The target is nitrate reductase from Diacronema lutheri, possibly a single domain of it: MIQLGKANGAARAELARVRDAVEAKLPASGEWADVAVMVNQIECKEPGCAPIETVISLLVIGAPRKAKVFKPVAEVTEADVDAVVLELLRIGAPAS

The starting binder is a 122-residue nanobody: QVQLQESGGGLVQAGGSLRLSCAASGNLSNVILMGWYRQAPGKEREFVAGIFRSGSTIYADSVKGRFTISRDNAKNTVYLQMNSLKPEDTAVYYCAVAKLLSARSLRVEYYWGQGTQVTVSS

Predicted starting complex, target first:
């Protein structure tokens, strides 16, 4: 059985790693002082869901945006972060 | 506000290679992604490859393993190395810059080059 404090500490480090990776892809100045990046893990208990999912949110004034990576935060890769940033900013969307 | 100049297009046999260049100038603040789109006659413009401000790269599935995007930050220039070219890669290739113009609405605006023709003969 994993100790709760130890698991929480490891999870907090991985959440911070993913947050920092997302922030690195955004502009660093001006209006972005009002934007926060939040990374959470959630359990999905519905049939067909991944048991643990990572939710990445841009907390902007008015209408926060969210995207999911269907894996635990420890498994989130740079490629996952790139895809999430495109989704959250609606960049590189399917051809229209 | 942003000027983009492509070069390096041309006619090449299937299996050949080309290298495209795109020099960017003007107001480059708040650029998120620089990259390449392409448009074949009668088709919609489609994403090919992009490079984030962090340096990480992303590719359309149809070009993965054949195309490589890179950047020279000192010159504000991105490159697209296209290897193992196929006739279906024939298109006008457009350099693109995506800027984030509003953090409140997350509004993104694209700036485009004039395009450079790539023709791959069978």
């Amino acid at each position: 059985m994993i100790q709760l404090g130890k698991a929480n500490g490891a999870a907090r480090a991985e959440l911070a790693r993913v947050r920092d990776a997302v922030e690195a892809k955004l502009p660093a100045s001006g209006e972005w002082a009002d934007v926060a990046v939040m990374v959470n893990q959630i359990e999905c208990k519905e049939p067909g869901c991944a048991p643990i999912e990572t939710v990445i949110s841009l907390l902007v004034i008015g209408a926060p945006r969210k995207a999911k990576v269907f894996k635990p935060v420890a498994e989130v890769t740079e490629a996952d972060v790139d895809a999430v940033v495109l989704e959250l900013l609606r960049i590189g969307a399917p051809a229209s | 506000q942003v000027q983009l100049q492509e070069s390096g297009g041309g006619l090449v046999q299937a299996g050949g290679s080309l290298r495209l260049s795109c020099a960017a100038s003007g107001n480059l603040s708040n650029v998120i992604l620089m990259g390449w789109y392409r448009q074949a006659p009668g088709k919609e413009r489609e994403f090919v490859a992009g490079i984030f401000r962090s340096g990480s790269t992303i590719y359309a599935d149809s070009v993965k393993g054949r195309f490589t995007i890179s950047r020279d930050n000192a010159k504000n220039t991105v490159y697209l190395q296209m290897n193992s070219l196929k006739p279906e890669d024939t298109a006008v290739y457009y350099c693109a810059v995506a800027k984030l113009l509003s953090a409140r609405s997350l509004r993104v605006e694209y700036y485009w080059g004039q395009g450079t023709q790539v023709t791959v003969s069978s």

The site on the target combines hydrophobic residues (Pro27, Trp32, Val60, Val85, Leu86, Leu89 and Ile91) with charged ones (Lys25, Glu31, Arg65, Glu78 and Asp82). The nanobody meets it with its three binding loops, CDR1, CDR2 and CDR3. Numbering runs sequentially along each chain, without an antibody scheme.

All structures and binding outcomes here are computed, not measured. Each mutant changes only the binder, and is built from and compared with the best design so far.

## Asn30→Thr

Problem: In CDR1, Asn30 rests against the target's Pro27. Does Asn30→Thr confer improved recognition of the target?

Solution: Yes, predicted recognition improves, and the change is kept. Threonine touches the same proline, so the contacts alone do not explain the gain.

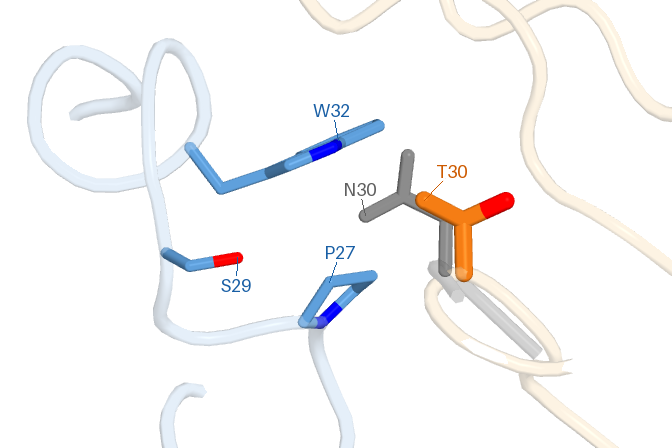
Asn30→Thr, with the old side chain in gray, the new one in orange, and the target's Pro27, Ser29 and Trp32 in blue. Throughout, dashed lines are the polar contacts of just the one model drawn; only those that persist from model to model count as bonds in the text.

## Leu33→Phe + Leu106→Arg

Problem: Leu33 in CDR1 grazes the target's Leu86 and Ile91, while Leu106 in CDR3 nestles among its Trp32, Leu58, Val60, Arg65 and Leu89. What is the binding consequence of Leu33→Phe + Leu106→Arg?

Solution: Greatly reduced predicted binding, so both are dropped. No reliable bound structure emerges. Arginine would put a positive charge among hydrophobic residues and beside the target's Arg65, a plausible problem, though the phenylalanine may contribute.

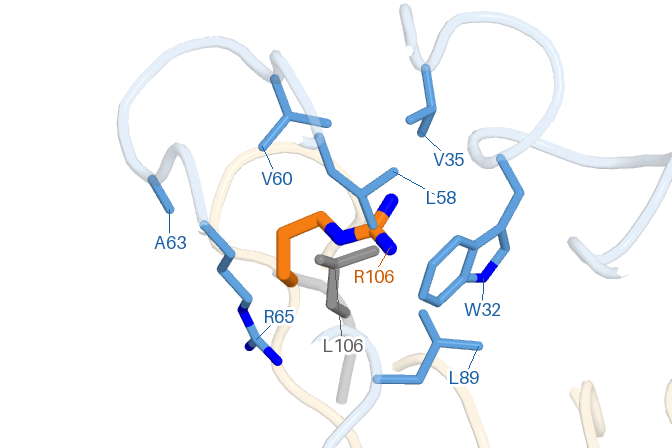
Leu106→Arg among target residues including Trp32, Leu58, Val60, Arg65 and Leu89.

## Ser56→Thr

Problem: Ser56 in CDR2 hydrogen-bonds to the target's Lys25, Glu78 and Asp82. Does Ser56→Thr enhance binding?

Solution: No, it sharply reduces predicted binding, and serine stays. The mutant cannot be placed on the target with confidence. Threonine keeps the hydroxyl, but its extra methyl group may crowd this polar cluster or turn the hydroxyl away from its partners.

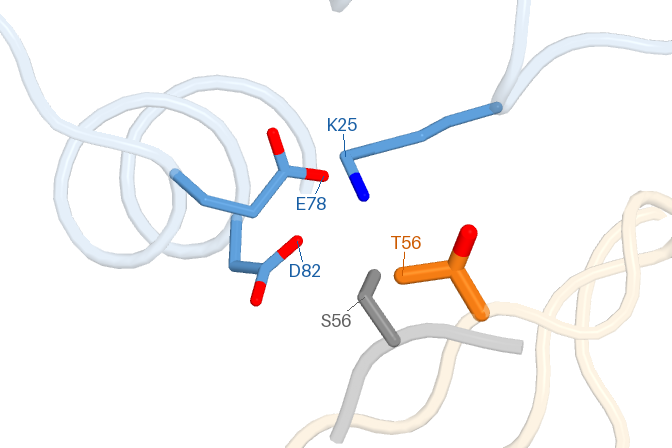
Ser56→Thr beside the target's Lys25, Glu78 and Asp82.

## Phe52→Val

Problem: Phe52 in CDR2 lies against the target's Lys25, Asp82, Val85 and Leu86. Does Phe52→Val improve recognition?

Solution: No, predicted recognition is far worse, and the change is discarded. How the mutant would sit is uncertain. Valine is hydrophobic too, but probably too short to cover the helical surface that the ring spans.

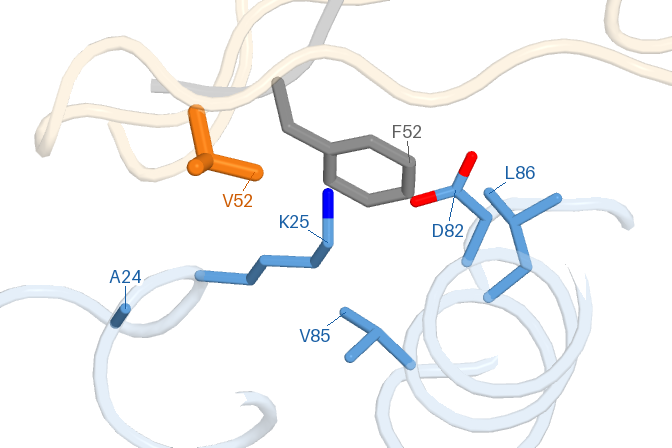
Phe52→Val with the target's Ala24, Lys25, Asp82, Val85 and Leu86.

## Leu100→Phe

Problem: Leu100 in CDR3 contacts the target's Pro27, Trp32 and Leu89. What does Leu100→Phe mean for binding?

Solution: Much weaker predicted binding, so the change is not adopted. There is no dependable model of the complex, but a rigid aromatic ring may need more room than these neighbours allow.

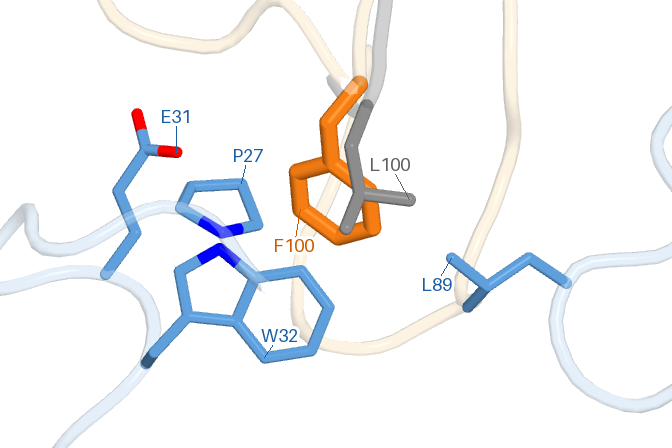
Leu100→Phe near the target's Pro27, Glu31, Trp32 and Leu89.

## Ile32→Met

Problem: The binder's Ile32, in CDR1, touches the target's Pro27, Leu89 and Ile91. Does Ile32→Met enhance binding?

Solution: No, computed binding falls steeply, and isoleucine remains. No convincing arrangement is found. This patch may prefer a compact, branched side chain to the longer, more flexible methionine.

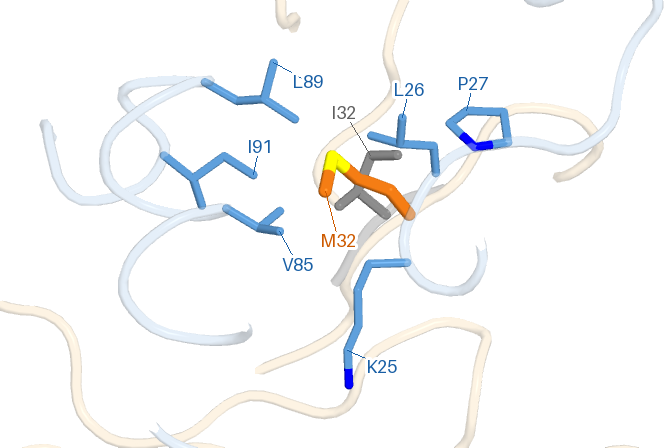
Ile32→Met with target residues including Pro27, Leu89 and Ile91.

## Leu106→Met

Problem: The binder's Leu106 sits among the target's Trp32, Leu58, Val60, Arg65 and Leu89. Does Leu106→Met confer improved recognition?

Solution: No, predicted recognition worsens, and leucine is retained. The bound position is again unclear. Because methionine is also nonpolar, the result suggests that leucine's branched shape matters in this pocket.

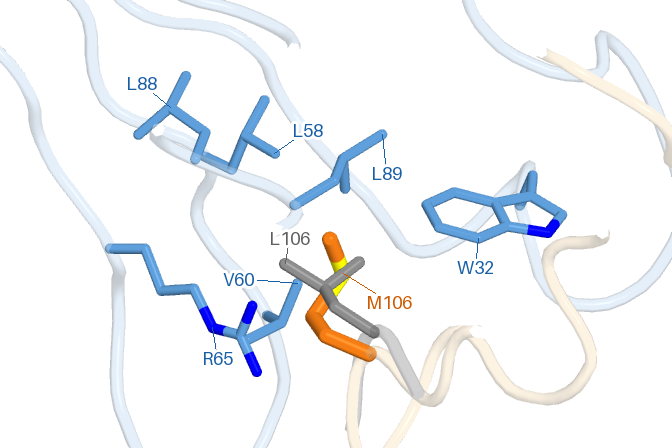
Leu106→Met amid the target's Trp32, Leu58, Val60, Arg65, Leu88 and Leu89.

## Ser54→Asp + Arg104→Val

Problem: Ser54 in CDR2 touches the target's Ala24 and hydrogen-bonds to its Lys25. Arg104 in CDR3 only brushes the target's Val60 and Ile61. How does Ser54→Asp + Arg104→Val affect binding?

Solution: Predicted binding is enhanced, and both carry forward. Asp54 forms a salt bridge with Lys25, despite lying near the target's negative Glu78. Val104 packs against Ile61, and their backbones share a hydrogen bond. Either gain could outweigh the contacts that the binder's Leu100 and Val108 lose with the target's Leu89.

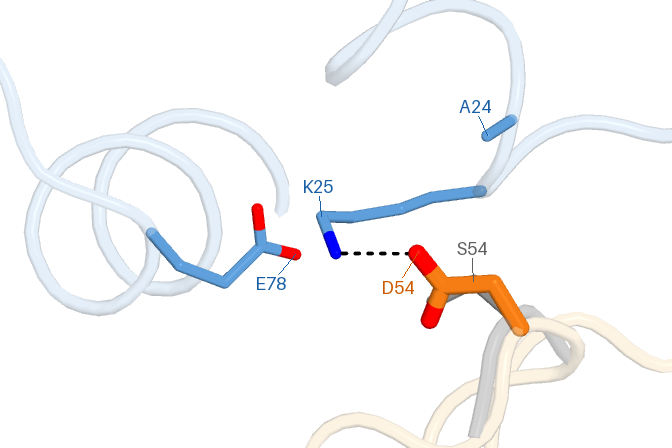
Ser54→Asp beside the target's Ala24, Lys25 and Glu78.

## Val108→Leu

Problem: Val108 in CDR3 leans on the target's Ile91. Does Val108→Leu enhance binding?

Solution: No, it reduces predicted binding, so valine stays. Leucine reaches the target's Leu89 as well as Ile91, so the contacts offer no clear reason for the loss. Touching more of the target need not mean fitting better.

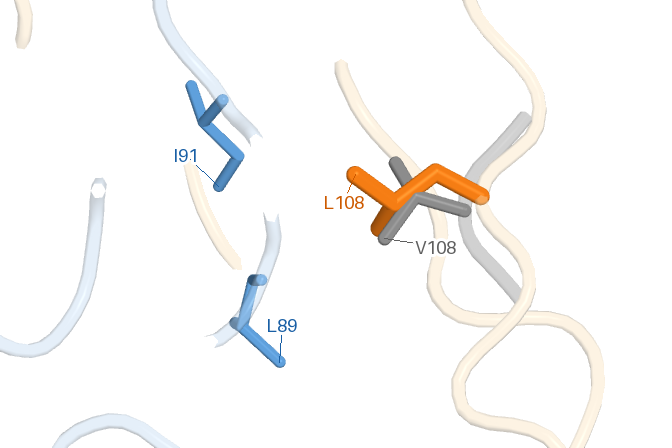
Val108→Leu with the target's Leu89 and Ile91.

## Arg53→Tyr

Problem: Arg53 in CDR2 runs along the target's Lys25, Leu26 and Pro27. Does Arg53→Tyr improve recognition?

Solution: No, modelled recognition worsens, and the change is dropped. Tyrosine keeps Leu26 and Pro27 but loses Lys25, and the binder's Val108 leaves the target's Ile91. Flexible arginine may follow this stretch better than a ring can.

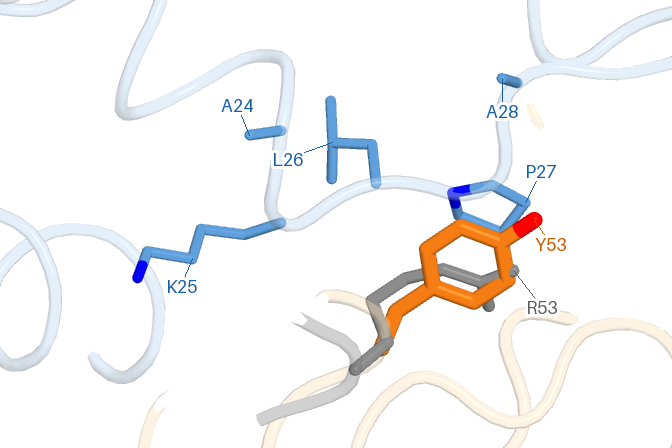
Arg53→Tyr alongside the target's Ala24 through Ala28.

## Ile58→Gly + Leu100→Asn

Problem: Ile58 in CDR2 contacts the target's Asp82 and Leu86, and Leu100 in CDR3 contacts its Pro27 and Trp32. What is the binding consequence of Ile58→Gly + Leu100→Asn?

Solution: Greatly reduced predicted binding, and neither is kept. The model settles on no trustworthy complex. Glycine removes one hydrophobic side chain and asparagine makes another polar, so either could be responsible.

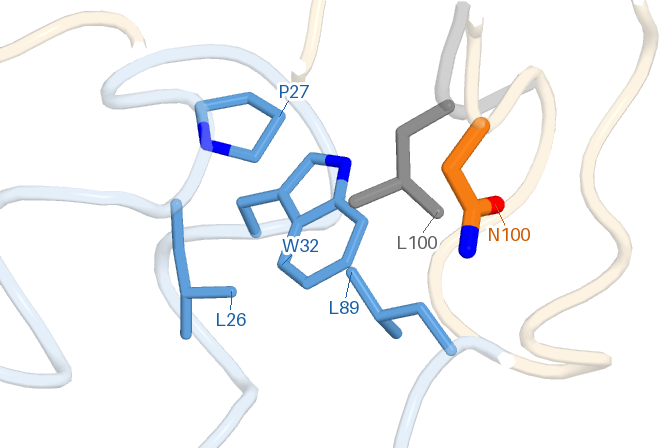
Leu100→Asn near the target's Leu26, Pro27, Trp32 and Leu89.

## Leu100→Val + Tyr110→His

Problem: In CDR3, Leu100 touches the target's Pro27 and Trp32, while Tyr110 rests on its Ile91 and hydrogen-bonds to the backbone of its Gly92. Does Leu100→Val + Tyr110→His enhance binding?

Solution: Yes, it enhances predicted binding, and both are kept. Val100 retains leucine's partners, whereas His110 loses the hydrogen bond and only skims Ile91. The binder's Asp54 now also packs against the target's Lys25, and Val108 regains the target's Leu89. Smaller side chains may let the loops settle better, but neither change can be credited alone.

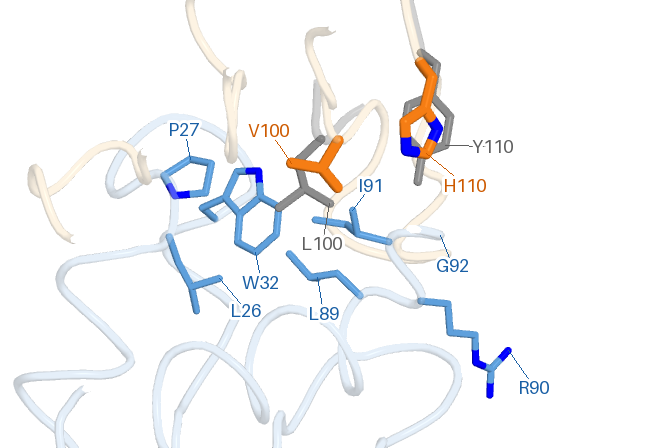
Leu100→Val + Tyr110→His with target residues including Pro27, Trp32, Ile91 and Gly92.

## Leu101→Pro

Problem: Leu101 in CDR3 makes only glancing contact with the target's Glu31. Does Leu101→Pro confer improved recognition?

Solution: Yes, predicted recognition improves, and proline carries forward. It hardly reaches the target's Trp32, but its neighbours gain hydrogen bonds: the Val100 backbone to Trp32, and Ser102 and the Val104 backbone to Glu31. Meanwhile, the binder's Ser105 loses its backbone bond to the target's Arg65, and Leu106 and Val108 part from the target's Leu89. Proline restricts the backbone and probably favors a loop shape suited to the new bonds.

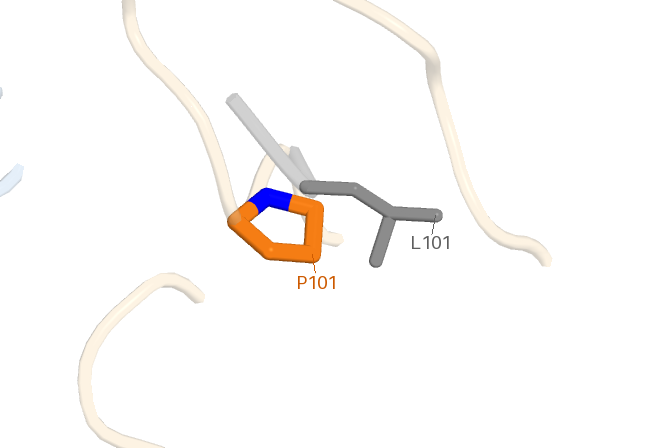
Leu101→Pro, with no target residue close enough to be drawn.

## Leu33→Ala + Ser102→Asn

Problem: Leu33 in CDR1 scarcely meets the target's Leu86, and Ser102 in CDR3 hydrogen-bonds to its Glu31. What does Leu33→Ala + Ser102→Asn do to binding?

Solution: Predicted binding is far weaker, so both are discarded. Ala33 has no lasting target contact, and Asn102 only grazes Glu31. The binder's Val104 also loses its bond to Glu31 and Ile58 leaves the target's Asp82, although Ser56 gains a bond to the target's Lys25. The cause could be the disrupted Glu31 network, lost internal support from Leu33, or both.

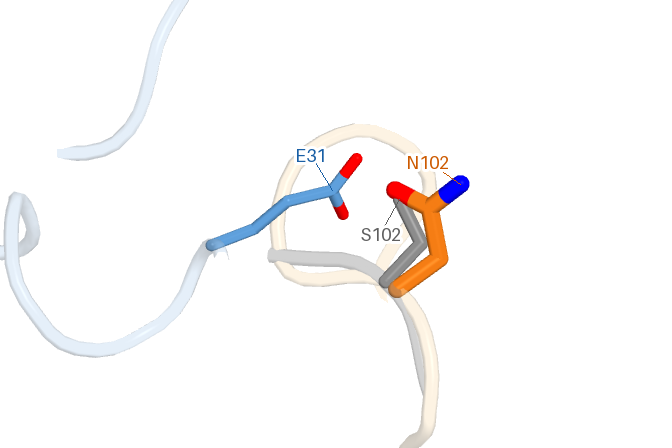
Ser102→Asn beside the target's Glu31.

## Ala103→Val

Problem: Ala103 in CDR3 touches the target's Glu31 and Trp32, and its backbone hydrogen-bonds to Glu31. Does Ala103→Val enhance binding?

Solution: No, predicted binding is essentially unaltered, and alanine stays. Valine keeps those contacts and adds the target's Val35. That gain may be offset as the binder's Thr30 leaves the target's Pro27 and Val104 loses its bond to Glu31.

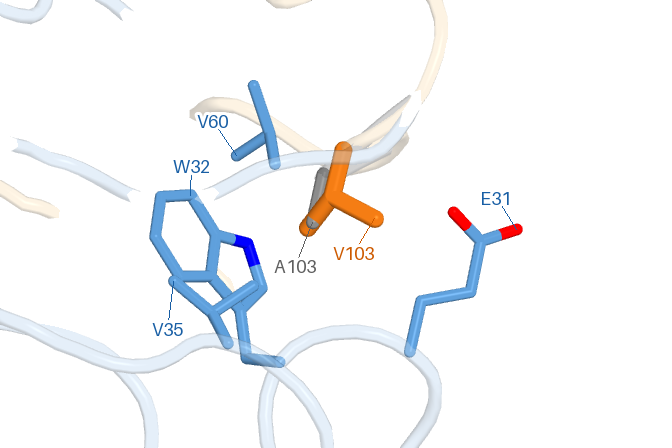
Ala103→Val with the target's Glu31, Trp32, Val35 and Val60.

## Phe52→Trp + Arg53→His

Problem: In CDR2, Phe52 covers the target's Lys25, Asp82, Val85 and Leu86. Its neighbour Arg53 lines the target's Lys25 through Pro27 and hydrogen-bonds to the Leu26 backbone. Does Phe52→Trp + Arg53→His improve recognition?

Solution: No, predicted recognition is much worse, and neither is adopted. Trp52 keeps the packing and adds a hydrogen bond to Asp82, but His53 retains only packing against Leu26. Other contacts shift across CDR1 and CDR2. Losing arginine's reach may hurt, as the tyrosine mutant suggests, though tryptophan's bulk could also matter.

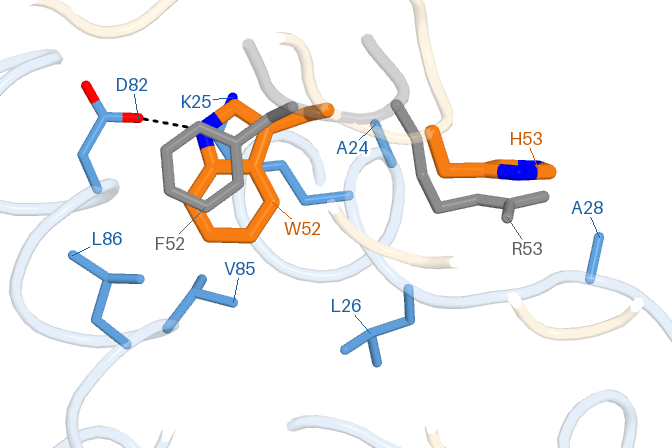
Phe52→Trp + Arg53→His with target residues including Lys25, Leu26, Asp82, Val85 and Leu86.

## Thr57→Lys

Problem: Thr57 in CDR2 just brushes the target's Asp82. What is the binding consequence of Thr57→Lys?

Solution: About the same predicted binding, so threonine remains. Lysine is similarly peripheral and forms no salt bridge with Asp82, which may be why its charge adds nothing. The binder's framework residue Tyr37 gains a hydrogen bond to the target's Gly92 backbone, without evident benefit.

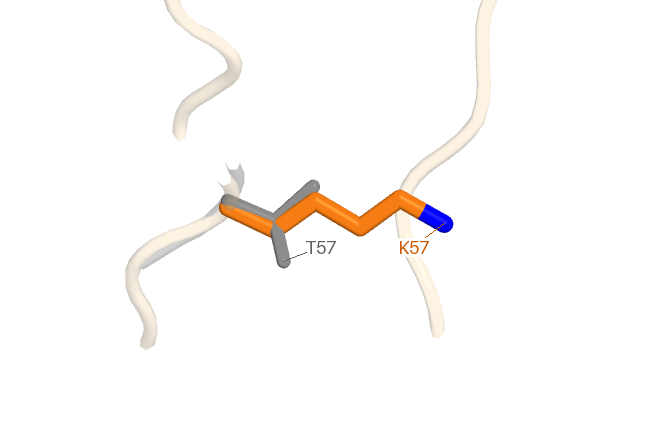
Thr57→Lys, with no target residue near enough to be shown.

## What the predictions favor

The best design overall carries Asn30→Thr + Ser54→Asp + Leu100→Val + Leu101→Pro + Arg104→Val + Tyr110→His. It is predicted to bind far better than the start, and its interface is modelled with confidence.

Its sequence is: QVQLQESGGGLVQAGGSLRLSCAASGNLSTVILMGWYRQAPGKEREFVAGIFRDGSTIYADSVKGRFTISRDNAKNTVYLQMNSLKPEDTAVYYCAVAKVPSAVSLRVEHYWGQGTQVTVSS

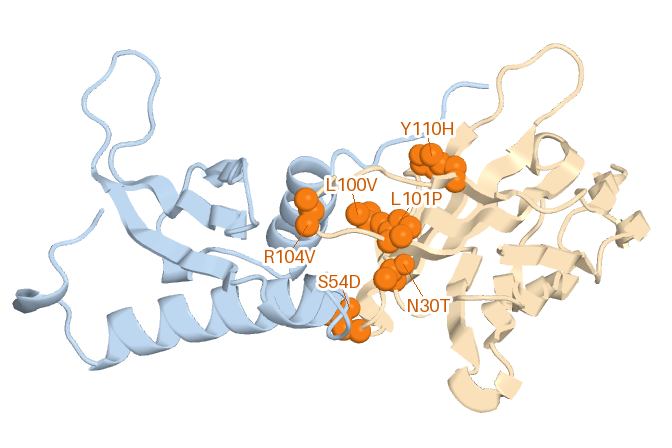
The final complex, with the target in pale blue, the binder in pale orange, and side chains that differ from the start as orange spheres.

The predictions favor hydrophobic side chains of closely matched size and shape: the binder's Ile32 against the target's Pro27, Leu89 and Ile91, Phe52 across its Val85 and Leu86, and Leu106 beside its Trp32 and Val60. Binder positions 100 and 108 appear to suit a compact aliphatic residue such as valine.

Around that core, they favor specific polar contacts. In CDR2, Arg53 reaches the target's Leu26 backbone, Asp54 pairs with its Lys25, and the small Ser56 bonds to its Glu78 and Asp82. In CDR3, Pro101 seems to help present Ser102 and the loop backbone to the target's Glu31 and Trp32. Threonine is preferred to asparagine at binder position 30, for unclear reasons.

In the binder, the predictions argue against shrinking Phe52, enlarging Ser56 or Val108, placing aromatic rings at 53 or 100, and using methionine at 32 or 106. A charge at 106 or a polar residue at 100 is also suspect, though each appears only alongside another change. At the closely fitted positions, even a conservative swap can weaken predicted binding.